# An antibody Fv against a ribonuclease P protein

How do you bury exposed hydrophobic side chains when charged and polar groups crowd around them? That is the problem at this site on the ribonuclease P protein component from Pseudomonadota, where a helix displays phenylalanine and isoleucine among acids, bases and amides. Every structure here is computed rather than measured, and the effect of each replacement is inferred from how a model rates the interface.

The target: MKVSSLKGNAKFDSIFISNDYQIQAGPFKILLKKNRTNDLSLGLIIPKKKIALASNRNFVKRRVREIIRNEKFLGHDIIFLVKQKIKDFDKTKVKNHINNLKRKLESISNATQSNQ

The starting Fv: VH: EVQLQESGPSLVKPSQTLSLTCSVTGDSITSDVWSWIRKFPGNKLEYMGYIFLDGRSYYHPSLKSRISITRDTSKNQYYLQLNSVTTEDTATYYCASISGTVWGAGTTVTVSS VL: DIVLTQSPATLSVTPGDSVSLSCRASQSVSNYLHWYQQKSHESPRLLIKYVSQLLSGIPSRFSGSGSGTDFTLSINSVETEDFGMYFCQQTMDLNLTFGGGTKLEIK

Predicted starting complex, target first:
């Protein structure tokens, strides 16, 4: 299953202005917006000022890509962002926060399918 | 819990600059889009503009020549400046998240000589 | 600008009545239409996003419907705390706009 990169200020701005769902877990936030295609796009906002080490940013990127690679999210544009600075990067705590986002995403997907 | 609080003068003279501050607690101002909205006497609401995560601002076209929205990330505050005010700028000014889920209490500004 | 026209301007009702408030857009806003309530001396409160999605804590007597250019906010059995102003708002483009509002008042 293909996950495209979300590109361009206009697309990011559009999702921030009008999205269907916002979910949070710890320092992380996901915005989810239905698009008019069958594509799945992911935009990642992981600033160096919030996660200093490149290896830690890559750890987060990998984990996020794993949780959103799901047929239930086809037809969506997704933004993942780090909303709070992580001073003491702990892979176990970070993994737990991302798993909480996964559970919340699954709850949204199940509710959407039930309403259709 | 995210909270927003407007602060600034309640009275401004015509032709002067109106300056307001929105203090944000419970969220980083670099993690969302934040807006300024005003309510005129007569209950008309107007979006004035908003500031994006990267600090770019968007302004309502009717205000573009005299409005500025800026921020200070170290203070977690964002600001409204409205130049060359007239009595028609008398309104209650709100700061709010772009989704409309969080609003400040509002601050009433009267423009009068 | 996308103009949102709300009708009626004022709606006088008795508690227990059911009412419908109209919002019409000058061009299609798809489903990017939201409803706010504002009571005297309070900040606006988001009731419904994306036409029909009730926010957490909003009573189930509120509902929304419509698409494109025609939208309705319905209140089933109005309660005394429901009196105030109601605004529709669109997020179809970057130039966000509100409707002119409907005042819901006691008869």
């Amino acid at each position: 299953m293909k996950v495209s990169s979300l590109k361009g200020n206009a697309k990011f701005d559009s999702i921030f202005i009008s999205n269907d769902y916002q979910i949070q877990a710890g320092p992380f936030k996901i915005l989810l917006k239905k698009n008019r295609t069958n594509d799945l796009s992911l935009g990642l906002i992981i600033p160096k000022k919030k996660i200093a080490l490149a290896s830690n940013r890559n750890f987060v990127k990998r984990r996020v890509r794993e949780i959103i690679r799901n047929e239930k999210f086809l037809g969506h544009d997704i933004i993942f962002l780090v909303k709070q600075k992580i001073k003491d990067f702990d892979k176990t705590k970070v993994k737990n926060h991302i798993n909480n986002l996964k559970r919340k995403l699954e709850s949204i997907s199940n509710a959407t399918q039930s309403n259709q | 819990e995210v909270q927003l609080q407007e602060s600034g003068p309640s009275l401004v003279k015509p032709s002067q600059t109106l300056s307001l501050t929105c203090s944000v607690t419970g969220d980083s101002i670099t993690s969302d889009v934040w807006s300024w909205i005003r309510k005129f006497p007569g209950n008309k609401l107007e979006y004035m503009g908003y500031i994006f995560l990267d600090g770019r601002s968007y302004y309502h076209p009717s205000l573009k020549s005299r409005i500025s929205i800026t921020r200070d990330t170290s203070k977690n505050q964002y600001y409204l400046q409205l130049n060359s005010v007239t009595t028609e700028d008398t309104a209650t000014y709100y700061c709010a998240s772009i989704s409309g889920t969080v609003w400040g209490a509002g601050t009433t500004v009267t423009v009068s000589s | 600008d996308i103009v949102l026209t709300q009708s009626p301007a004022t709606l006088s009702v008795t508690p227990g009545d059911s009412v419908s408030l109209s919002c019409r857009a000058s061009q299609s806003v798809s489903n990017y239409l939201h409803w706010y309530q504002q009571k005297s001396h309070e900040s606006p409160r988001l009731l419904i996003k994306y036409v029909s999605q009730l926010l957490s804590g909003i009573p189930s007597r509120f509902s929304g419907s419509g698409s494109g250019t025609d939208f309705t906010l319905s209140i089933n059995s109005v309660e005394t705390e429901d009196f105030g102003m109601y605004f529709c708002q669109q997020t179809m483009d970057l130039n966000l706009t509100f409707g002119g509002g409907t005042k819901l008042e006691i008869k």

Binder residues carry HC (heavy chain) or LC (light chain), and unprefixed residues belong to the target. Numbering runs sequentially along each chain, with no antibody scheme. Each step modifies the incumbent, meaning the leading design at that point.

## The helix face and its rim

Step 1 is HC V33T + HC Y50F. HC Val33 rests against Phe16, and HC Tyr50 against Ile17. Here the pair keeps predicted binding steady, so the start stays. The phenylalanine still meets Ile17, while the threonine only grazes Phe16. HC Phe52 shifts from Ile17 to Phe16, HC Leu53 reaches Leu81, and HC Ser31 loses its hydrogen bonds. Gains and losses may simply cancel.

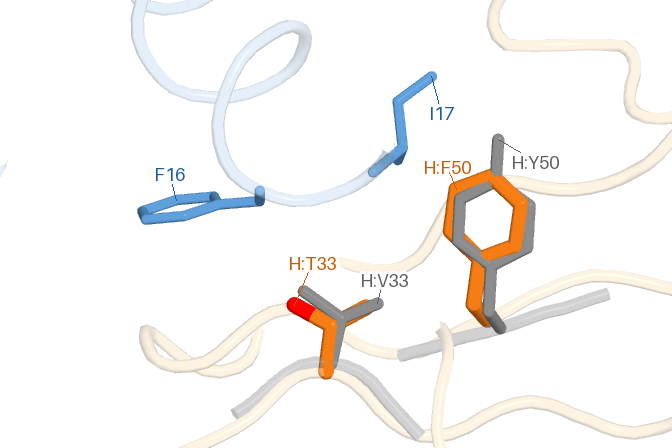
HC V33T + HC Y50F beside Phe16 and Ile17, with old side chains gray, new ones orange and target residues blue. The close-ups each come from a single predicted structure, whose polar contacts are dashed; only those that persist from model to model count as bonds in the text.

Step 2, HC I98A, trims a CDR-H3 side chain that touches Ile17. Taken alone, this variant may well bind as tightly as the incumbent in the model, and it is not kept. Alanine hardly reaches Ile17, which suggests that the extra bulk contributes little.

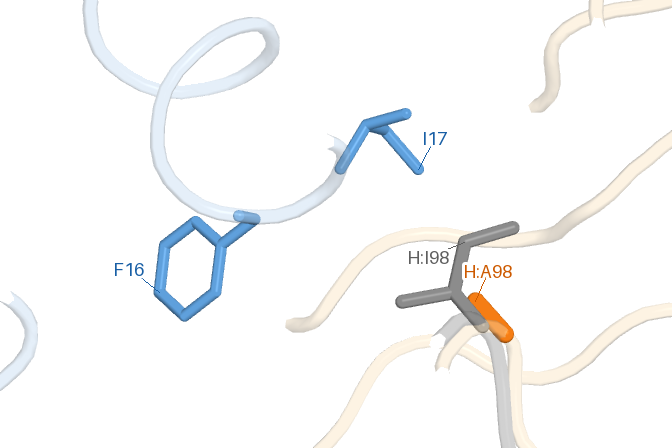
HC I98A near Phe16 and Ile17.

Step 3 is HC S31P + HC F52R + LC K49H. HC Ser31 hydrogen-bonds to target Lys50 and the Lys83 backbone, HC Phe52 lies against Asp13 and Ile17, and framework LC Lys49 has no lasting contact. With these replacements, the complex is predicted to be less stable, so they are dropped. Proline touches Leu81 and Lys83 but cannot donate a hydrogen bond, and the histidine stays out of contact. The new arginine pairs with Asp13 while HC Arg56 loses that salt bridge, so it probably displaces an interaction instead of adding one.

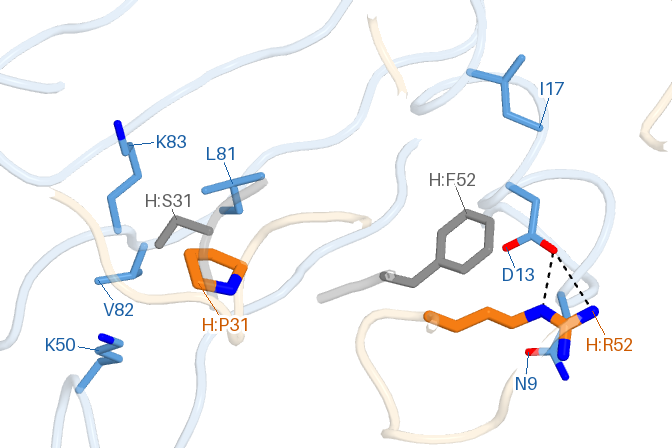
HC S31P + HC F52R with Asn9, Asp13, Ile17, Lys50, Leu81 and Lys83 of the target.

Step 4, LC S30N, changes a CDR-L1 serine with no persistent target contact. The variant is a comparable predicted hit, and the incumbent stands. Asparagine finds no partner either, which likely explains the tie.

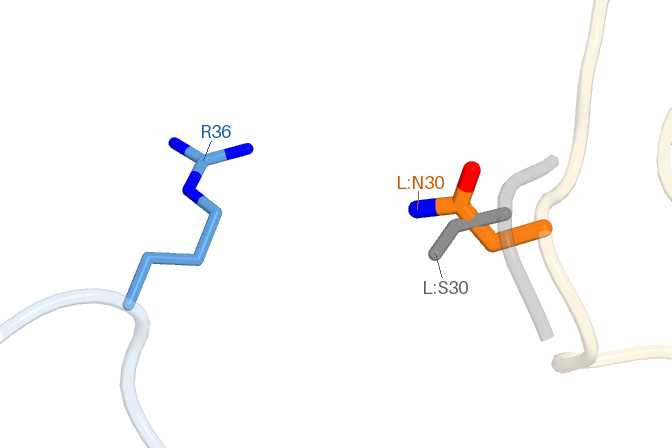
LC S30N near Arg36.

Step 5 is HC S31N + LC Y50K. HC Ser31 makes its bonds to target Lys50 and Lys83, while LC Tyr50 lies along Asn19 and Asp20, hydrogen-bonding to the Asn19 backbone. The computed effect on binding is positive, and this becomes the incumbent. Asparagine preserves the serine's interactions, and the lysine trades the backbone bond for a salt bridge with Asp20. That charge pair is a plausible cause, though neither replacement is tested alone.

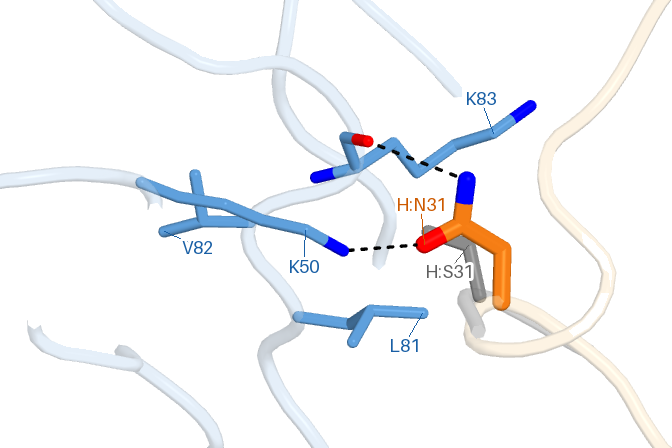
HC S31N with target Lys50, Leu81, Val82 and Lys83.

## CDR-H2 and the light-chain flank

Step 6, HC R56E, reverses the charge of a residue that touches Asn9 and forms a salt bridge with Asp13. The variant shows much poorer predicted binding and is discarded. The model cannot place it on the target with any certainty, so there are no new contacts to read. Most likely, glutamate turns attraction to Asp13 into repulsion.

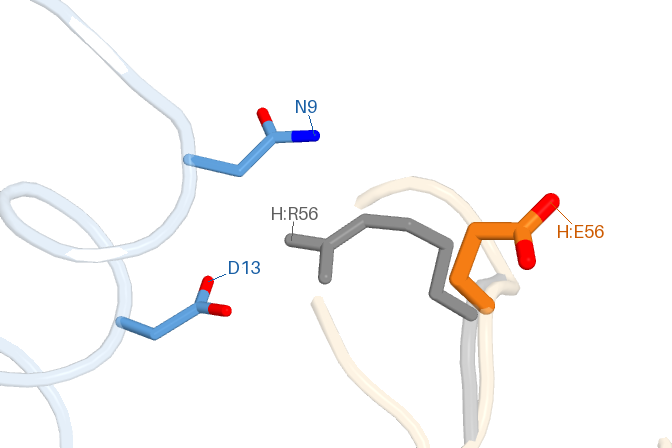
HC R56E, overlaid on the earlier design's pose, near Asn9 and Asp13.

Step 7 is HC L53S + HC R56I + LC Y32H. HC Leu53 covers Phe16 and Leu81, HC Arg56 pairs with Asp13, and LC Tyr32 leans on Ser18. Here the combination sharply lowers predicted binding and is set aside. Again no reliable arrangement emerges. Removing both a hydrophobic contact and a salt bridge could account for that, and the histidine's share is unknown.

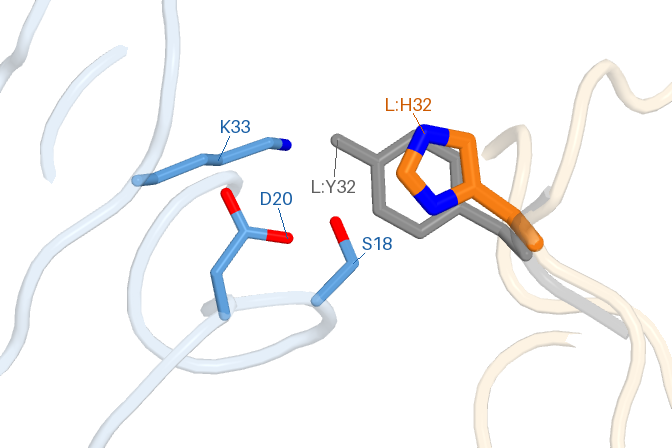
LC Y32H, overlaid on the earlier design's pose, near Ser18, Asp20 and Lys33.

Step 8, LC Y32D, replaces only that ring against Ser18. Taken alone, it is predicted to bind far more tightly than the incumbent, and it takes over. The aspartate hydrogen-bonds to Ser18, LC Ser30 gains a bond to Arg36, and LC Lys49 engages both the side chain and backbone of Asn19. A short acid probably suits a flank with Lys33 and Arg36 nearby, and may let the neighbouring binder residues settle closer.

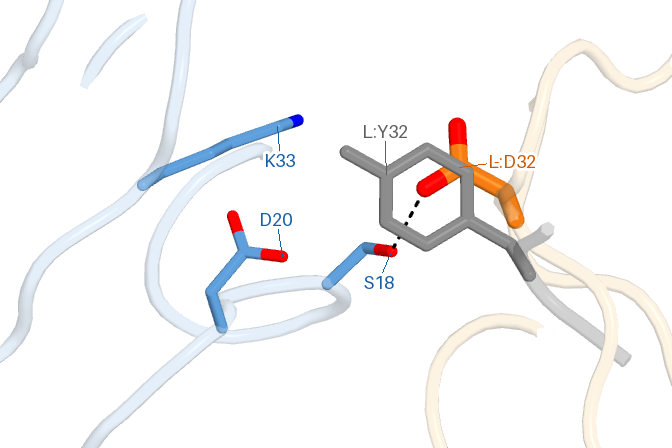
LC Y32D with Ser18, Asp20 and Lys33.

Step 9 is HC D32N + LC S30N + LC L54S. HC Asp32 only brushes Phe16 and Lys29, LC Ser30 bonds to Arg36, and LC Leu54 has no regular contact. If the binder acquires all three, the modelled complex is less stable, so the incumbent holds. HC Asn32 and LC Ser54 have no partner, LC Asn30 scarcely meets Arg36, and LC Lys49 lets go of Asn19 and Asp20. The light-chain flank seems to loosen, but the cause cannot be assigned to one replacement.

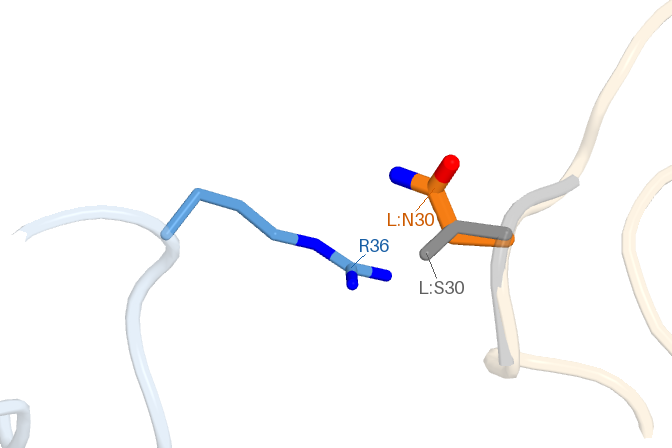
LC S30N beside Arg36.

Step 10 is HC D32E + LC D32Y + LC T91S. HC Asp32 is marginal to the interface, while LC Asp32 and LC Thr91 both bond to Ser18, the threonine also touching Ile17. This binder is a weaker predicted hit and is not retained. Glutamate reaches Lys29 for a salt bridge, the tyrosine contacts Ser18 and Lys33 and bonds to Asp20, and the serine bonds to Ser18 through backbone. However, the bonds to Arg36 and Asn19 gained in step 8 vanish, which points to the returning tyrosine as a likely cause.

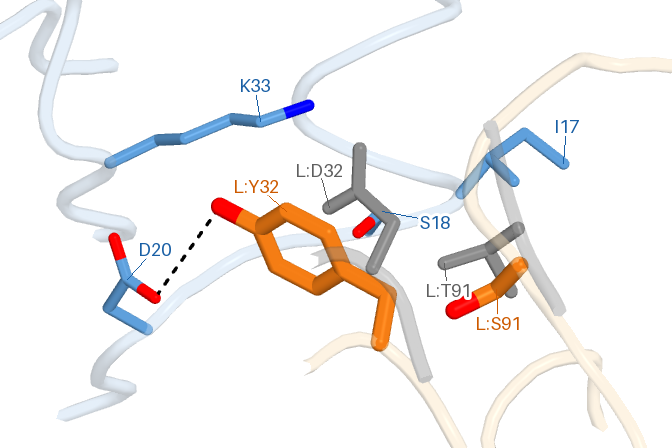
LC D32Y + LC T91S with Ile17, Ser18, Asp20 and Lys33.

## Around Asp13, Phe16 and Ile17

Step 11 is HC Y58N + HC I98A + LC S30N. HC Tyr58 has no sustained target contact, HC Ile98 touches Ile17, and LC Ser30 bonds to Arg36. The predicted effect on binding is positive, giving a new incumbent. HC Asn58 remains out of contact, the alanine meets Ile17, and LC Asn30 rests against Arg36. Nearby, HC Tyr50 gains a hydrogen bond to Asp13, and HC Phe52 leaves Ile17 and picks up Phe12. The smaller side chains may allow better seating on the helix. HC I98A and LC S30N are each neutral in the starting design, but the background has changed, so HC Y58N cannot take the credit by elimination.

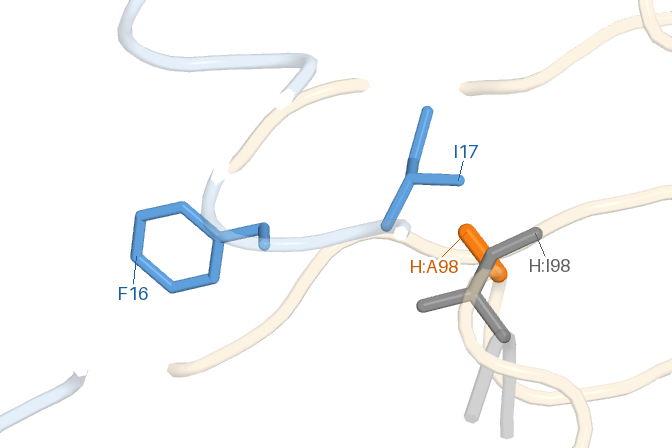
HC I98A beside Phe16 and Ile17.

Step 12 is HC D32E + HC L53M + LC N30G. HC Asp32 skims Phe16, HC Leu53 covers Phe16 and Leu81, and LC Asn30 touches Arg36. The variant shows far poorer computed binding and is dropped. Glutamate again pairs with Lys29, methionine extends the leucine's contacts to Ile45, and glycine nearly loses Arg36. Meanwhile HC Tyr50 releases Asp13 and HC Phe52 releases Phe12. The longer side chains may disturb the fit on the helix, though the contacts do not fully explain so large a fall.

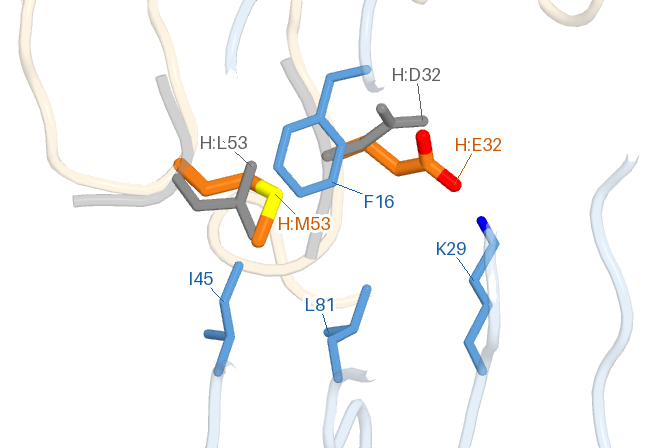
HC L53M + HC D32E with Phe16, Lys29, Ile45 and Leu81.

Step 13, HC Y50F + HC F52Y, moves a hydroxyl between rings. HC Tyr50 bonds to Asp13 and touches Ile17, while HC Phe52 spans Phe12, Asp13 and Phe16. Here the swap lowers predicted binding, and the incumbent remains. HC Phe50 keeps only Ile17, HC Tyr52 keeps only Asp13, and LC Leu94 loses Ala10 and Asp13. Unlike in step 1, the hydroxyl of HC Tyr50 now has a bond to lose, and adding one to HC Phe52 may spoil its aromatic contacts.

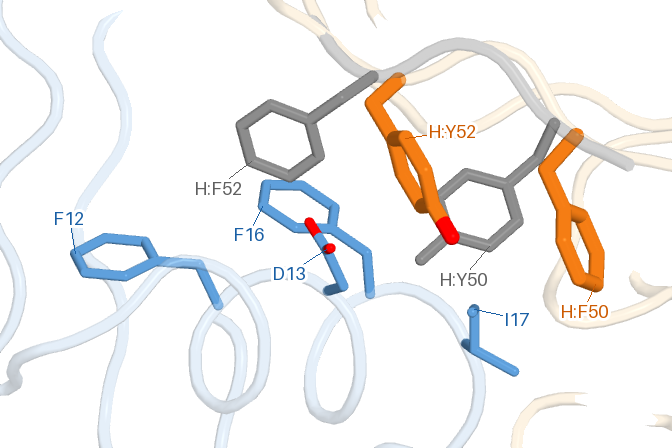
HC Y50F + HC F52Y with Phe12, Asp13, Phe16 and Ile17.

Step 14 is HC R56K + LC T91M + LC L94R. HC Arg56 holds Asn9 and Asp13, LC Thr91 meets Ile17 and bonds to Ser18, and LC Leu94 touches Ala10 and Asp13. This variant is expected to bind less tightly and is passed over. The lysine makes no lasting contact, methionine touches Ile17 and Ser18 without the bond, and LC Arg94 takes over Asp13. As in step 3, supplying that salt bridge from elsewhere does not seem to be enough.

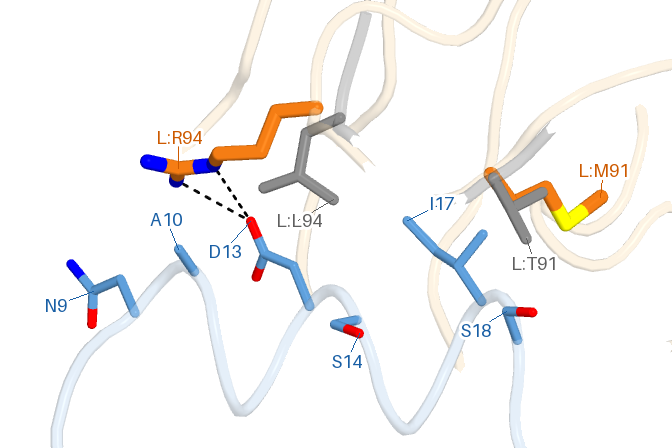
LC T91M + LC L94R with Ala10, Asp13, Ile17 and Ser18.

## The CDR3 loops and the heavy-chain edge

Step 15, LC T91V, replaces the hydroxyl that bonds to Ser18 with a methyl, next to Ile17. The complex is predicted to be as stable as before, so threonine stays. Valine touches both residues, and LC Leu94 gains Ser14. LC Asp32 also loses its bond to Ser18, suggesting that fit and charge on this flank matter more than those particular hydrogen bonds.

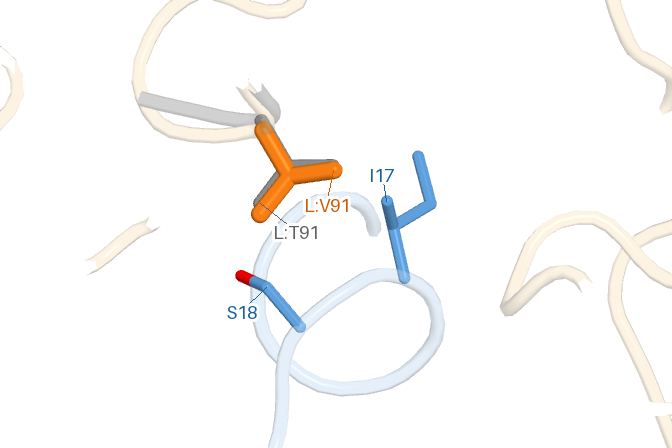
LC T91V with Ile17 and Ser18.

Step 16, HC S99A, alters a CDR-H3 residue lying against Ile17. It is a comparable hit in the model and is not carried forward. Alanine keeps the contact, so the hydroxyl appears dispensable. New contacts from LC Asn30 to Arg36 and LC Leu94 to Ser14 bring no evident benefit.

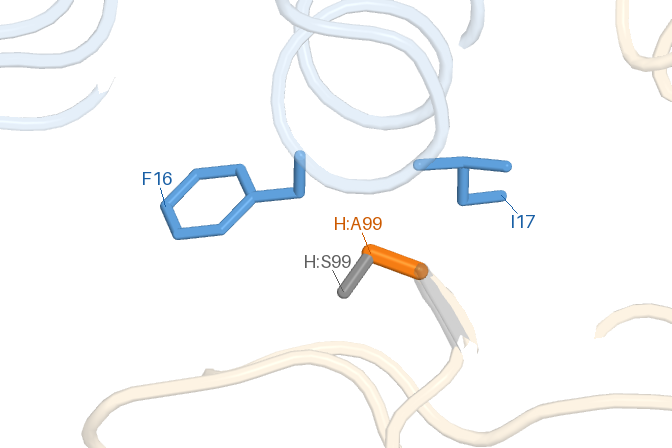
HC S99A near Phe16 and Ile17.

Step 17 is HC L53A + HC R56Y, at the leucine covering Phe16 and Leu81 and the arginine paired with Asp13. The predicted effect on binding is strongly negative, and the pair is discarded. Alanine falls short of the target, tyrosine retains only Asn9, and HC Phe52 loses Asp13. As in step 7, losing hydrophobic cover and charge pairing together is the probable reason.

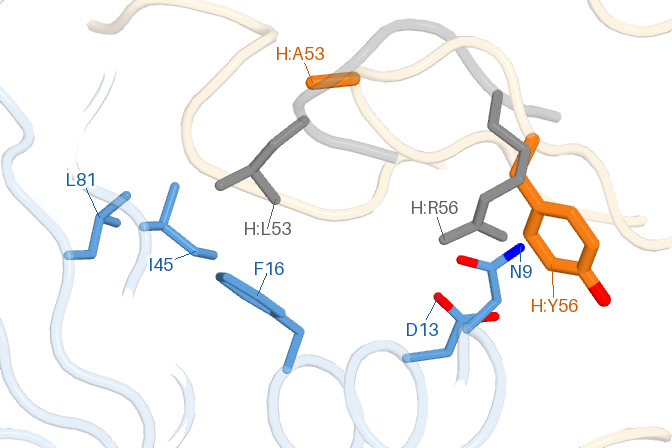
HC L53A + HC R56Y with Asn9, Asp13, Phe16, Ile45 and Leu81.

Step 18 is HC N31W + HC Y50M + LC K49L. HC Asn31 bonds to target Lys50 and the Lys83 backbone, HC Tyr50 to Asp13, and LC Lys49 to the backbone of Asn19 and Asp20. The variant shows much poorer predicted binding and is not kept. Tryptophan lies against Pro47 instead, methionine keeps only Ile17, and leucine is almost out of reach. HC Phe52 also loses Phe12 and Phe16. Hydrophobic bulk apparently cannot substitute for these polar contacts.

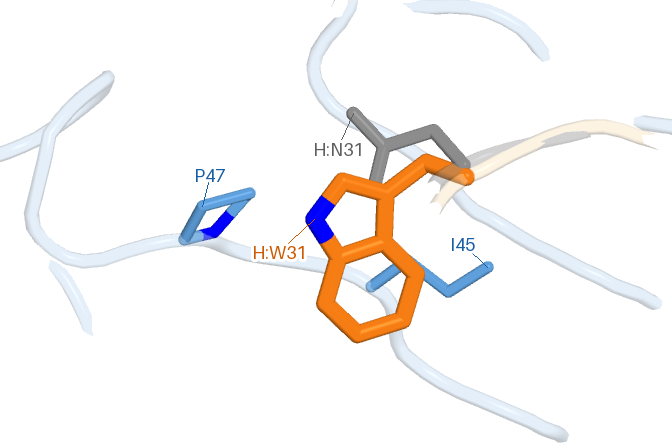
HC N31W near Ile45 and Pro47, with the old binder overlaid on the new pose.

## The whole interface

The best design is the one from step 11, carrying HC S31N + HC Y58N + HC I98A + LC S30N + LC Y32D + LC Y50K. It is predicted to bind far better than the start, with a confidently modelled interface.

Its sequence: VH: EVQLQESGPSLVKPSQTLSLTCSVTGDSITNDVWSWIRKFPGNKLEYMGYIFLDGRSNYHPSLKSRISITRDTSKNQYYLQLNSVTTEDTATYYCASASGTVWGAGTTVTVSS VL: DIVLTQSPATLSVTPGDSVSLSCRASQSVNNDLHWYQQKSHESPRLLIKKVSQLLSGIPSRFSGSGSGTDFTLSINSVETEDFGMYFCQQTMDLNLTFGGGTKLEIK

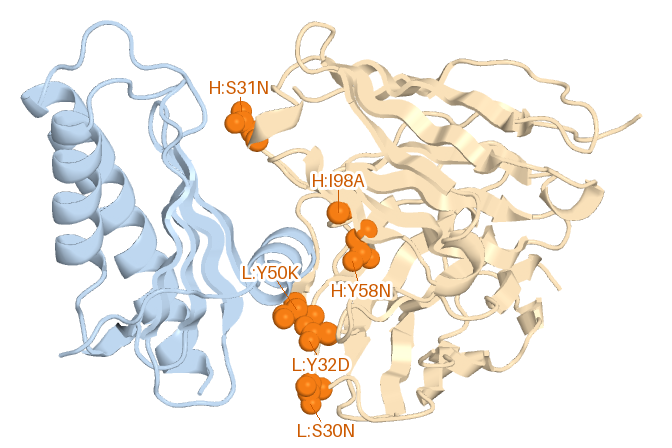
The final complex, with the target pale blue, the binder pale orange and side chains that differ from the start as orange spheres.

The predictions favor a hydrophobic centre held by well-placed polar groups. HC Phe52 and HC Leu53 cover Phe12, Phe16 and Leu81, while small residues at HC 98, HC 99 and LC 91 suffice around Ile17. Asp13 is best served by arginine at HC 56, supported by tyrosine at HC 50. On the rim, the model prefers a short acid at LC 32, lysines at LC 49 and LC 50 facing the Ser18 to Asp20 stretch, and a small hydrogen-bonding residue at HC 31.

The clearest thing to avoid is an acid at HC 56, along with a return to tyrosine at LC 32. On the weaker evidence of combined replacements, the predictions also disfavor shrinking HC Leu53, moving the Asp13 salt bridge to another position, lengthening HC Asp32 to reach Lys29, and trading the rim's hydrogen bonds for hydrophobic side chains.